# Nanobody design against a cytoplasmic protein from the PVC group

The target is a cytoplasmic protein from the PVC group, possibly a single domain of it, and the binder is a nanobody (VHH). The site combines a strand, a helix face and nearby loops. All structures and effects on binding here are computed by modelling the interface, and none is measured.

Target sequence: MSEENTLENIKIDGSNLWKEENFTDLQVGSIRKMTPIKLDGTEDEMRTATYSATTNIMTPNGALPISGEIEATNLEEAVENFSDAINAAVKKLQEDMIKMQQEQANKIVTPEELRGGKNDIII

Starting nanobody: QVQLQESGGGLVQPGGSLRLSCAASGSISSIYFLGWYRQPPGKQREWVATITNTDILFYADSVKGRFAISRDNAKNTVYLQMNDLKPEDTAVYYCNAVMILSQSWGQGTQVTVSS

Here is the predicted structure of the unmutated complex.
């Protein structure tokens, strides 16, 4: 638990370090590679590297970040699978929007929730 | 790039109906969301309805049950069927397409509900 000094309670976990690398085509988006590392900077063989795709969709309310895991073991595969990862992330966003809409429609509303505002689905 | 063209607006009496069309051309396979927005006189633009590329539909509370959004993929056109129109539905209606790193708007079509 924390001590009286909040700076001393904010510690990087040296057993859970990752090296982040970003690769971009300066057009469509970026691929983020997360490589697990040990404190000496070498790869941690006990953990698996991951790739994720990032981009934005442009909505009337501004840019909406889209990201999703890419099924890949190297950068070449990550580039090949980028589009599939983005499409899956948008599909998941659409599914989350349906769930939010259904929860709002089926919700038993209390006075506190009426005063607390809205859970609107806006793109 | 995607281009959008709205049509079907006009003058109608309260309780009447109109069907708006939004014809899309260009890179239309890249559209994830296609929606209708409206700007009432002297007010900010507000969201009306959305159809996703997987045909999931969403409506603003103010139009739910009166408006229906649909798509004809063969014509690359999205429709907004507006029934039981009220004076507060008076606005310029815009079509919007949401894509990766871009969006497109049509020029708008005027809907006026007045006796």
């Amino acid at each position: 638990m924390s001590e009286e000094n909040t700076l001393e309670n904010i510690k990087i976990d040296g057993s859970n370090l990752w090296k982040e690398e970003n690769f971009t085509d300066l057009q469509v988006g970026s691929i983020r590679k997360m490589t697990p590392i040990k404190l000496d900077g070498t790869e941690d063989e006990m953990r698996t590297a991951t790739y994720s795709a990032t981009t934005n969709i442009m909505t009337p309310n501004g840019a909406l970040p889209i990201s999703g895991e890419i099924e890949a073991t190297n950068l070449e595969e990550a580039v090949e699978n980028f589009s599939d990862a983005i499409n899956a992330a948008v599909k998941k966003l659409q599914e989350d929007m349906i769930k939010m809409q259904q929860e709002q429609a089926n919700k038993i509303v209390t006075p506190e929730e009426l005063r607390g505002g809205k859970n609107d689905i806006i793109i | 790039q995607v281009q959008l063209q709205e049509s079907g607006g006009g003058l109608v009496q309260p309780g009447g109906s109109l069907r708006l069309s939004c014809a899309a051309s260009g890179s239309i396979s890249s559209i994830y969301f296609l929606g209708w927005y409206r700007q009432p006189p002297g007010k900010q633009r507000e969201w009306v309805a959305t159809i996703t590329n997987t045909d999931i539909l969403f409506y603003a509370d103010s139009v739910k049950g009166r408006f229906a959004i649909s798509r004809d993929n063969a014509k690359n056109t999205v429709y907004l069927q507006m029934n039981d129109l009220k004076p507060e539905d008076t606005a310029v209606y815009y079509c919007n397409a949401v894509m990766i790193l871009s969006q497109s708007w049509g020029q708008g079509t005027q809907v006026t509900v007045s006796s």

Numbering runs sequentially along each chain, without an antibody numbering scheme. The nanobody's CDR3 lies along the target strand from Thr55 to Met58 and continues past Thr59 and Pro60. CDR1 and CDR2 face the helical stretch from Ile86 to Ala105. The target's Gln27–Val28 loop and its tail, ending at Ile123, complete the site.

Each trial mutates the nanobody and is compared with the parent sequence, the best design so far. Mutations carry forward only where stated.

## Trial 1: Phe58Trp + Leu101Phe

In CDR2, Phe58 rests on target Met97, Ile98, Gln101 and Ile121. In CDR3, Leu101 touches target Val28 and Asn56. Enlarging both ranks far worse. Trp58 loses target Ile98, Phe101 trades Val28 for Gln27, and binder Met99 loses its backbone hydrogen bond to the strand. The bigger rings may shift the loops.

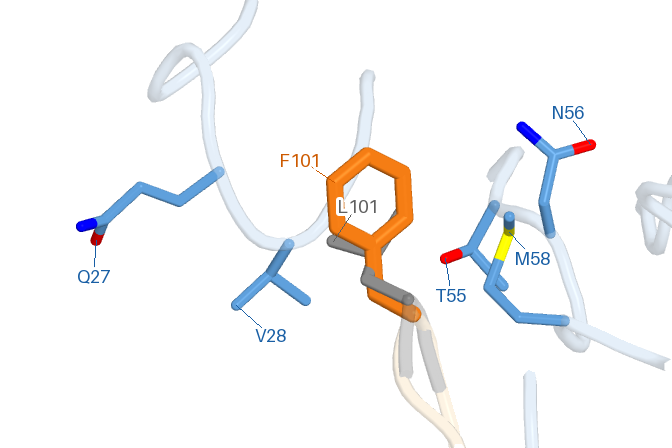
Leu101Phe near target Gln27, Val28 and Asn56, with the old side chain gray, the new one orange and target residues blue. Here and below, any dashes link polar atoms that lie close in one sampled model; the discussion ignores those that don't recur across predictions.

## Trial 2: Phe33Glu + Val98Gly

CDR1's Phe33 sits among target Ile57, Gln94, Met97 and Ile123, while CDR3's Val98 covers target Ile57 through Thr59. Predicted affinity falls sharply, and the model cannot place the nanobody reliably. Putting a charge in a largely nonpolar patch while deleting a neighboring side chain probably undermines the core.

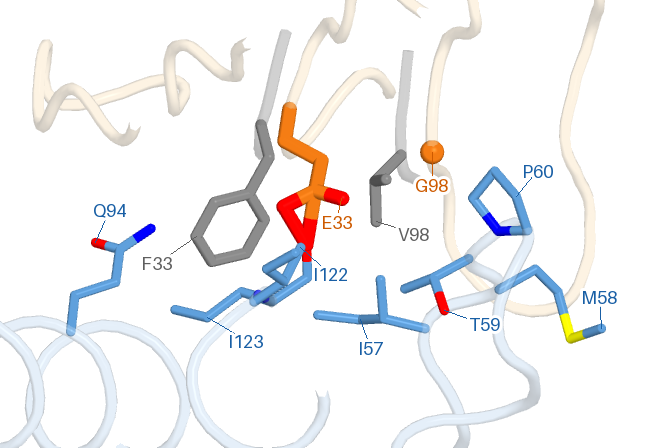
Phe33Glu + Val98Gly with target Ile57, Thr59, Gln94 and Ile123.

## Trial 3: Phe33Met + Asn96Trp

Phe33 bridges the target's strand, helix and tail, and CDR3's Asn96 touches target Pro60. The pair ranks far worse, with no dependable binding arrangement. Methionine may be a poor substitute for the flat ring, or tryptophan may crowd the proline.

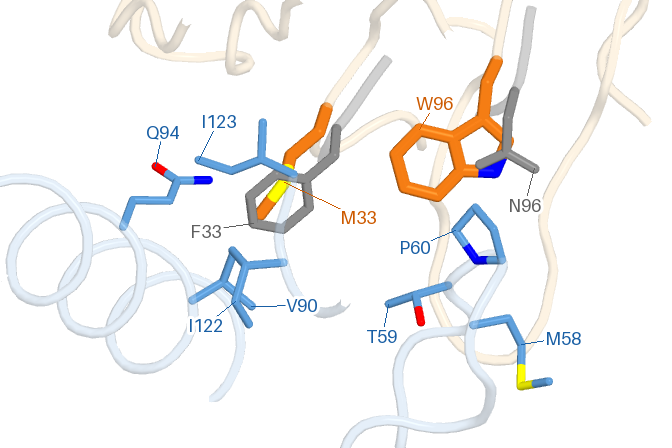
Phe33Met + Asn96Trp with target Pro60, Gln94 and Ile123.

## Trial 4: Tyr32Trp + Tyr59His

Tyr32 in CDR1 hydrogen-bonds to target Asn87 and leans on Val90, whereas Tyr59 in CDR2 only grazes target Gln101. These mutations are predicted to destabilize the complex greatly. Trp32 keeps Val90 but loses the bond, suggesting that the tyrosine hydroxyl matters. His59 makes no consistent contact, and binder Phe33 leaves target Met97.

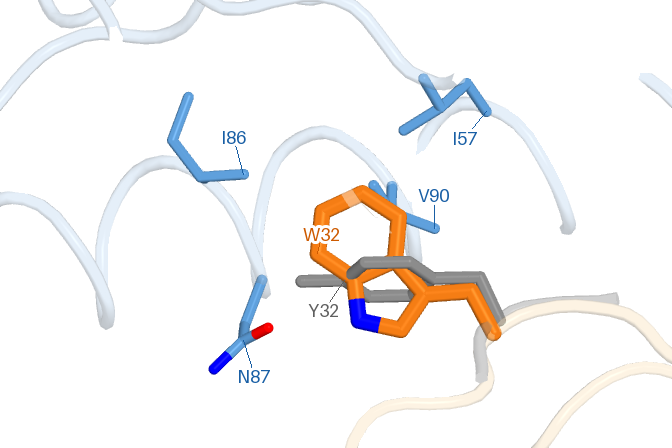
Tyr32Trp with target Asn87 and Val90.

## Trial 5: Phe58Tyr + Ser102Asp

Phe58 spans the target's helix and tail, while CDR3's Ser102 brushes target Met58. The result ranks worse. Tyr58 retains only target Gln101, Asp102 stays peripheral, and binder Phe33 loses target Met97. The added hydroxyl may sit poorly among nonpolar side chains.

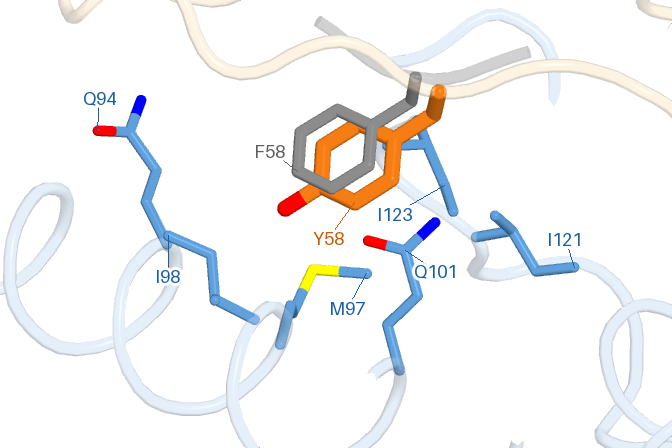
Phe58Tyr with target Met97, Ile98, Gln101 and Ile121.

## Trial 6: Thr54Ser + Gln103Glu

CDR2's Thr54 hydrogen-bonds to target Gln94. CDR3's Gln103 lies against target Met58 and Thr59, bonding to the latter's backbone. Predicted affinity is essentially unchanged, and the parent sequence stays. Ser54 only skims Gln94 and Glu103 keeps just target Met58, so both hydrogen bonds appear dispensable.

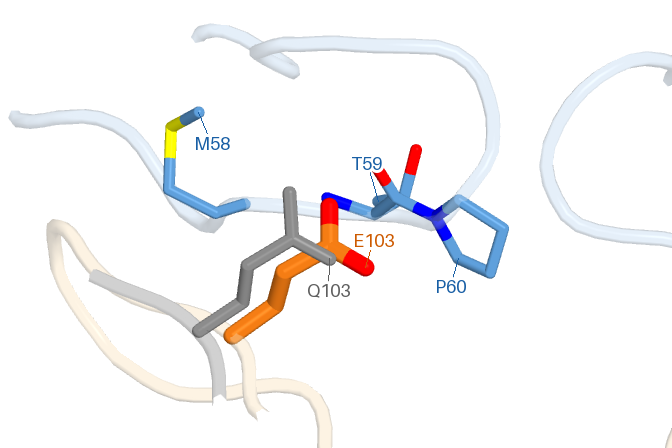
Gln103Glu with target Met58, Thr59 and Pro60.

## Trial 7: Asn53Tyr + Ser102Gly

Asn53 in CDR2 hydrogen-bonds to target Gln94, and Ser102 has little contact. This combination is predicted to destabilize the complex. Tyr53 rests against Gln94 without the bond, and Gly102 remains marginal. CDR3 gains some contacts, but binder Phe33 loses target Gln94 and Met97, and binder Val98 loses Ile57. Central packing may outweigh those gains.

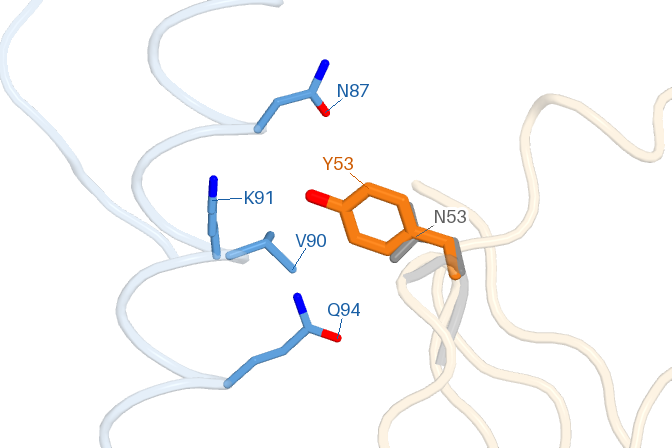
Asn53Tyr with target Val90, Lys91 and Gln94.

## Trial 8: Tyr59Thr + Met99Val

Tyr59 grazes target Gln101, and CDR3's Met99 pairs backbone to backbone with target Met58. The design ranks much worse. Thr59 has no lasting contact, Val99 loses the backbone bond, and binder Phe33 slips off target Met97. Since residue 99 engages through its main chain, any effect it has may come through loop shape.

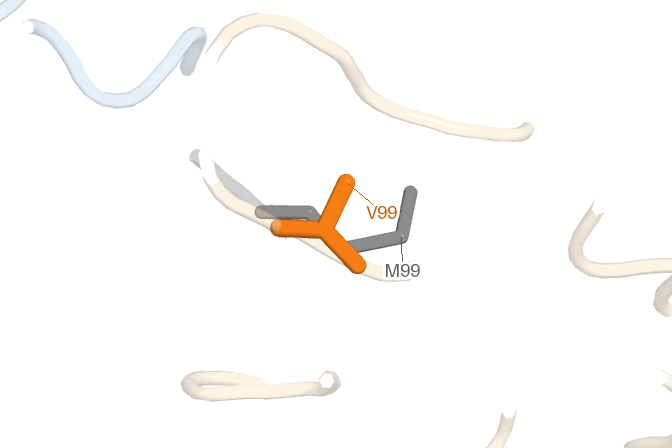
Met99Val, with no target residue near enough to be drawn.

## Trial 9: Asn53Ser + Met99Phe

Asn53 bonds to target Gln94, and Met99 to the backbone of target Met58. Predicted affinity is far lower. Ser53 preserves its hydrogen bond, but Phe99 does not, and binder Ile100 loses target Thr55. That points tentatively to a disturbed CDR3.

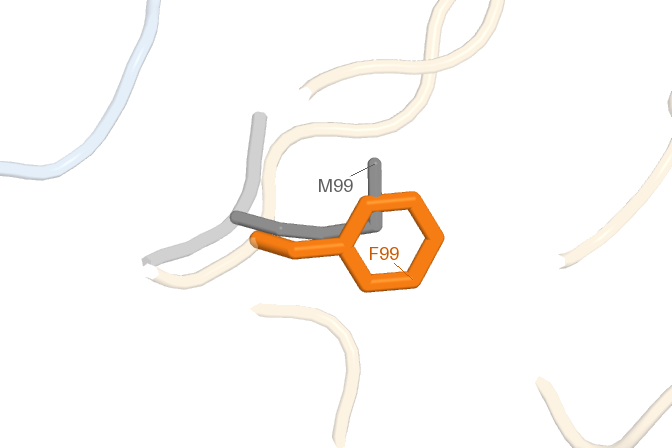
Met99Phe, with no target residue within drawing range.

## Trial 10: Asn96Leu + Val98His

Asn96 meets target Pro60, and Val98 covers target Ile57 through Thr59. The mutant ranks worse. Leu96 keeps Pro60. His98 bonds to the backbone of target Met58 and touches Thr59 and Ile123, but gives up Ile57, while binder Phe33 loses target Met97. The new polar bond may not repay the lost hydrophobic packing.

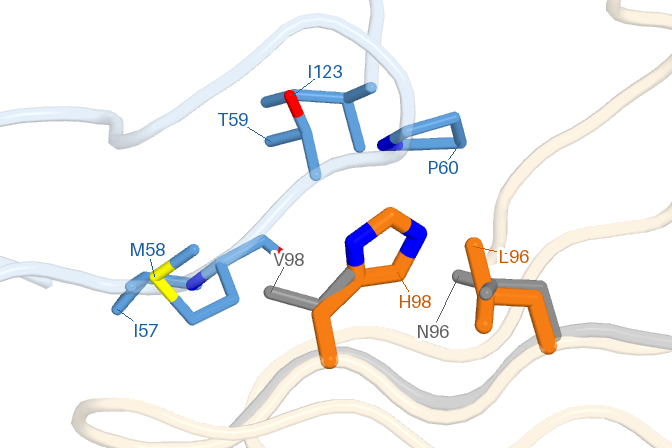
Asn96Leu + Val98His with target Ile57, Met58, Pro60 and Ile123.

## Trial 11: Asn53Arg + Phe58Leu

Both CDR2 residues face the target helix, Asn53 at Gln94 and Phe58 around Met97, Ile98 and Gln101. The pair is predicted to destabilize the complex severely, and no trustworthy docking emerges. A long, charged arginine or a branched leucine could fit badly, but there are no contacts to tell which.

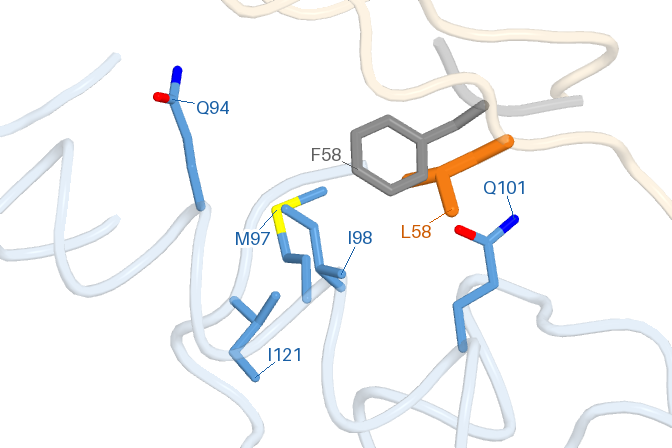
Phe58Leu with target Met97, Ile98, Gln101 and Ile121.

## Trial 12: Phe33Val + Ile100Met

Phe33 fills the middle of the site, and CDR3's Ile100 touches target Thr55 and Ile86. Predicted affinity drops steeply. Met100 keeps both partners and adds target Ile57, but Val33 reaches only Ile123. Binder Asn53 and Phe58 also lose helix contacts. Valine is probably too small to replace the ring.

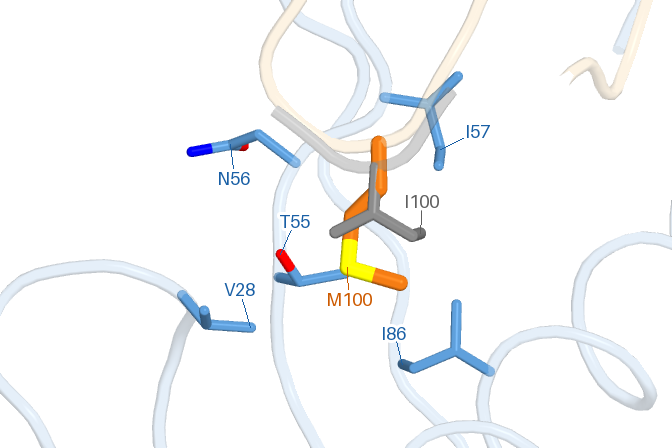
Ile100Met with target Thr55, Ile57 and Ile86.

## Trial 13: Phe58Met + Ser102Glu

Phe58 contacts target Met97, Ile98, Gln101 and Ile121, and Ser102 brushes target Met58. This design ranks better and becomes the parent sequence. Binder Met58 keeps target Met97 and Gln101, and Glu102 stays peripheral. Target Gln94 gains a hydrogen bond from the backbone of binder Tyr32 and packing from binder Ile56. A flexible, unbranched, nonpolar chain may let the loops settle against the helix, though the glutamate could also contribute.

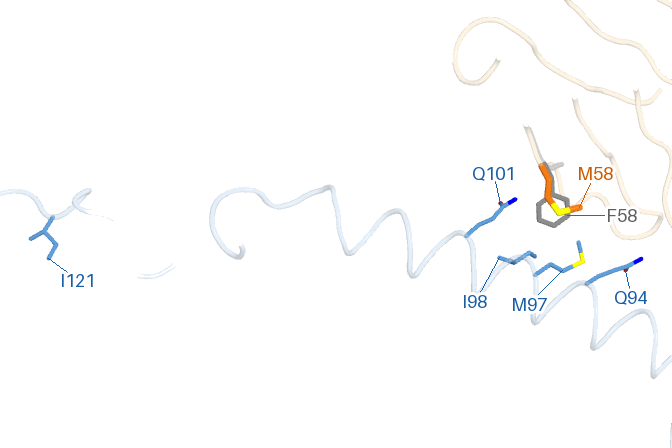
Phe58Met with target Met97, Ile98 and Gln101.

## Trial 14: Val98Ile + Gln103Leu

Val98 covers target Ile57 through Thr59, and Gln103 touches target Met58 and bonds to the Thr59 backbone. The mutations are predicted to stabilize the complex, and both carry forward. Binder Ile98 keeps target Ile57 and Thr59 and trades Met58 for Ile123. Leu103 spreads over target Met58, Thr59 and Pro60, and binder Tyr37 bonds to the Ile123 backbone. Broader hydrophobic coverage seems to offset several losses, including binder Met99's backbone bond and binder Phe33's contact with Ile57.

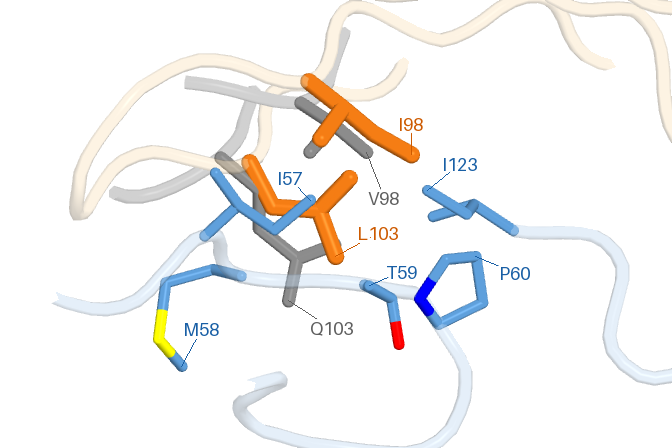
Val98Ile + Gln103Leu with target Ile57, Thr59, Pro60 and Ile123.

## Trial 15: Ile56Gly + Leu101Asn

CDR2's Ile56 rests on target Gln94 and Ile98. Leu101 touches target Val28 and pairs with the Asn56 backbone. Predicted affinity is higher, making this the new parent sequence. Asn101 keeps that pairing and hydrogen-bonds to the backbone of target Gln27 and Val28, which plausibly suits an amide better than a hydrocarbon. Gly56 makes little contact, binder Thr54 loses its bond to Gln94, and binder Phe33 regains target Ile57. Neither mutation can be credited alone.

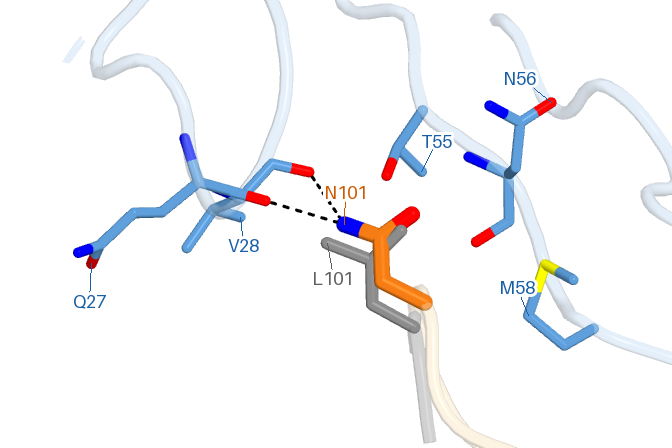
Leu101Asn with target Gln27, Val28 and Asn56.

## Trial 16: Thr52Trp + Glu102Gln

Thr52 in CDR2 sits against target Gln94, and Glu102 skims target Met58. The variant ranks far worse. Trp52 still touches Gln94 and Gln102 remains marginal, but binder Tyr32 loses its backbone bond to Gln94 and binder Phe33 loses target Met97. The bulky ring may push CDR1 off the helix, and the contacts say nothing about the lost charge.

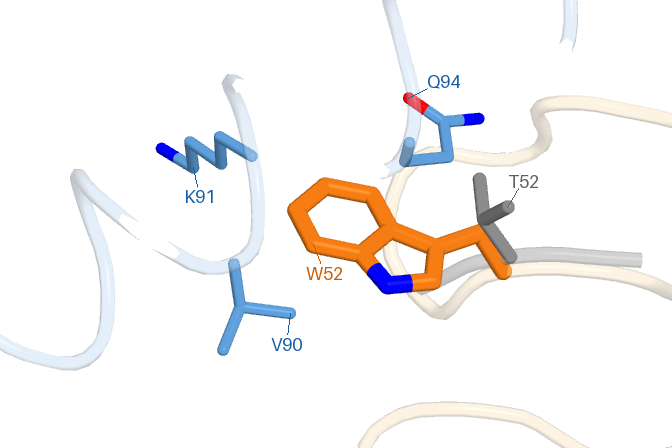
Thr52Trp with target Val90, Lys91 and Gln94.

## Trial 17: Tyr32Ser + Met99Trp

Tyr32 engages target Asn87, Val90 and Gln94, while Met99 now only brushes the strand. Predicted affinity is lower. Ser32 keeps just the backbone bond to Gln94, probably being too short to reach the others. Trp99 adds nothing, and binder Phe33 and Ile98 both lose target Ile57.

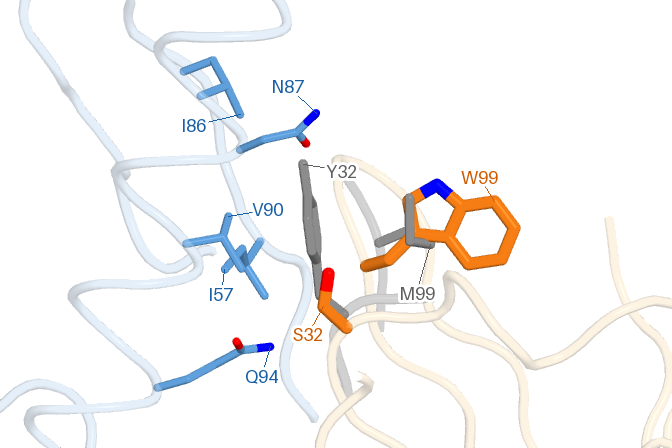
Tyr32Ser + Met99Trp with target Ile57, Asn87, Val90 and Gln94.

## Trial 18: Tyr32Ile + Met58Asn

Tyr32 holds target Asn87, Val90 and Gln94, and binder Met58 now lies on target Met97, Ile98 and Gln101. The pair is predicted to destabilize the complex strongly. Ile32 gains target Ile57 but cannot bond to Asn87. Asn58 keeps only Met97, and binder Trp47 loses the target's tail. Asparagine is likely too short and polar for this patch.

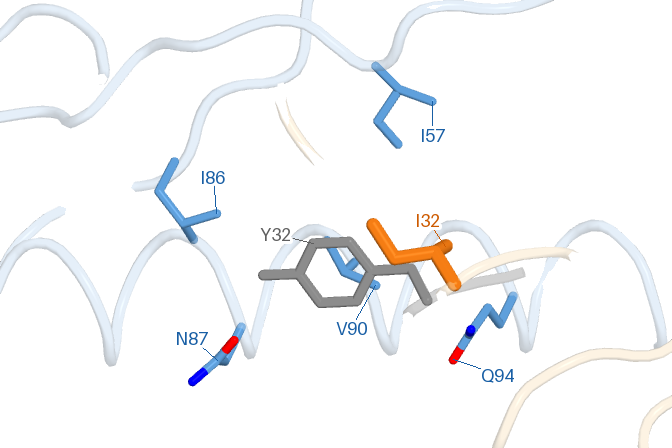
Tyr32Ile with target Ile57, Asn87, Val90 and Gln94.

## The final design

The best design comes from trial 15 and carries Ile56Gly + Phe58Met + Val98Ile + Leu101Asn + Ser102Glu + Gln103Leu. It ranks far better than the start, with a confidently modelled interface.

Final nanobody: QVQLQESGGGLVQPGGSLRLSCAASGSISSIYFLGWYRQPPGKQREWVATITNTDGLMYADSVKGRFAISRDNAKNTVYLQMNDLKPEDTAVYYCNAIMINELSWGQGTQVTVSS

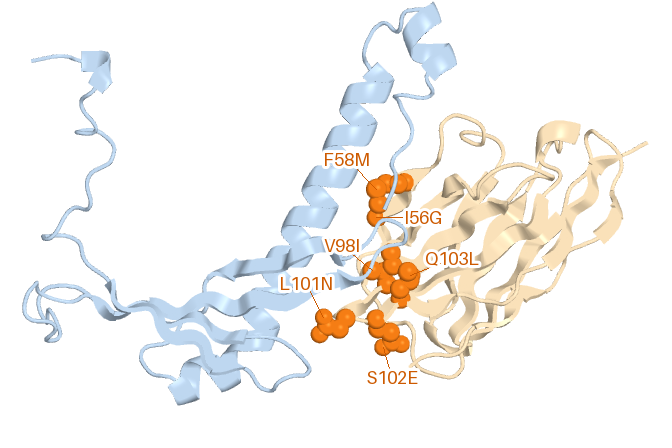
The whole final complex, with the target pale blue, the binder pale orange and side chains that differ from the start as orange spheres.

## What this target wants from a binder

Because mutations come in pairs, preferences at single positions are inferences. The predictions favor a hydrophobic center, with binder Phe33 touching target Ile57, Gln94, Met97 and Ile123. Its Met97 contact disappears in many lower-ranked designs.

Along the helix, they favor Tyr32, which reaches both target Asn87 and Val90, and compact polar residues at binder 52 and 53, facing Gln94. Flexible, nonpolar methionine is preferred at binder 58, and glycine is accommodated at 56.

Along the strand, they favor aliphatic side chains at binder 98, 100 and 103, with Asn101 bonding to exposed target backbone. Met99 and Glu102 belong to the best design, although their slight contacts do not explain why. Framework Tyr37 and Trp105 cover target Pro60, and Trp47 meets the tail.

The predictions argue against replacing binder Tyr32, Phe33 or Met99, adding bulk at 52 or 53, and putting polar or larger side chains at 58. They also disfavor gaining a hydrogen bond at the cost of central packing.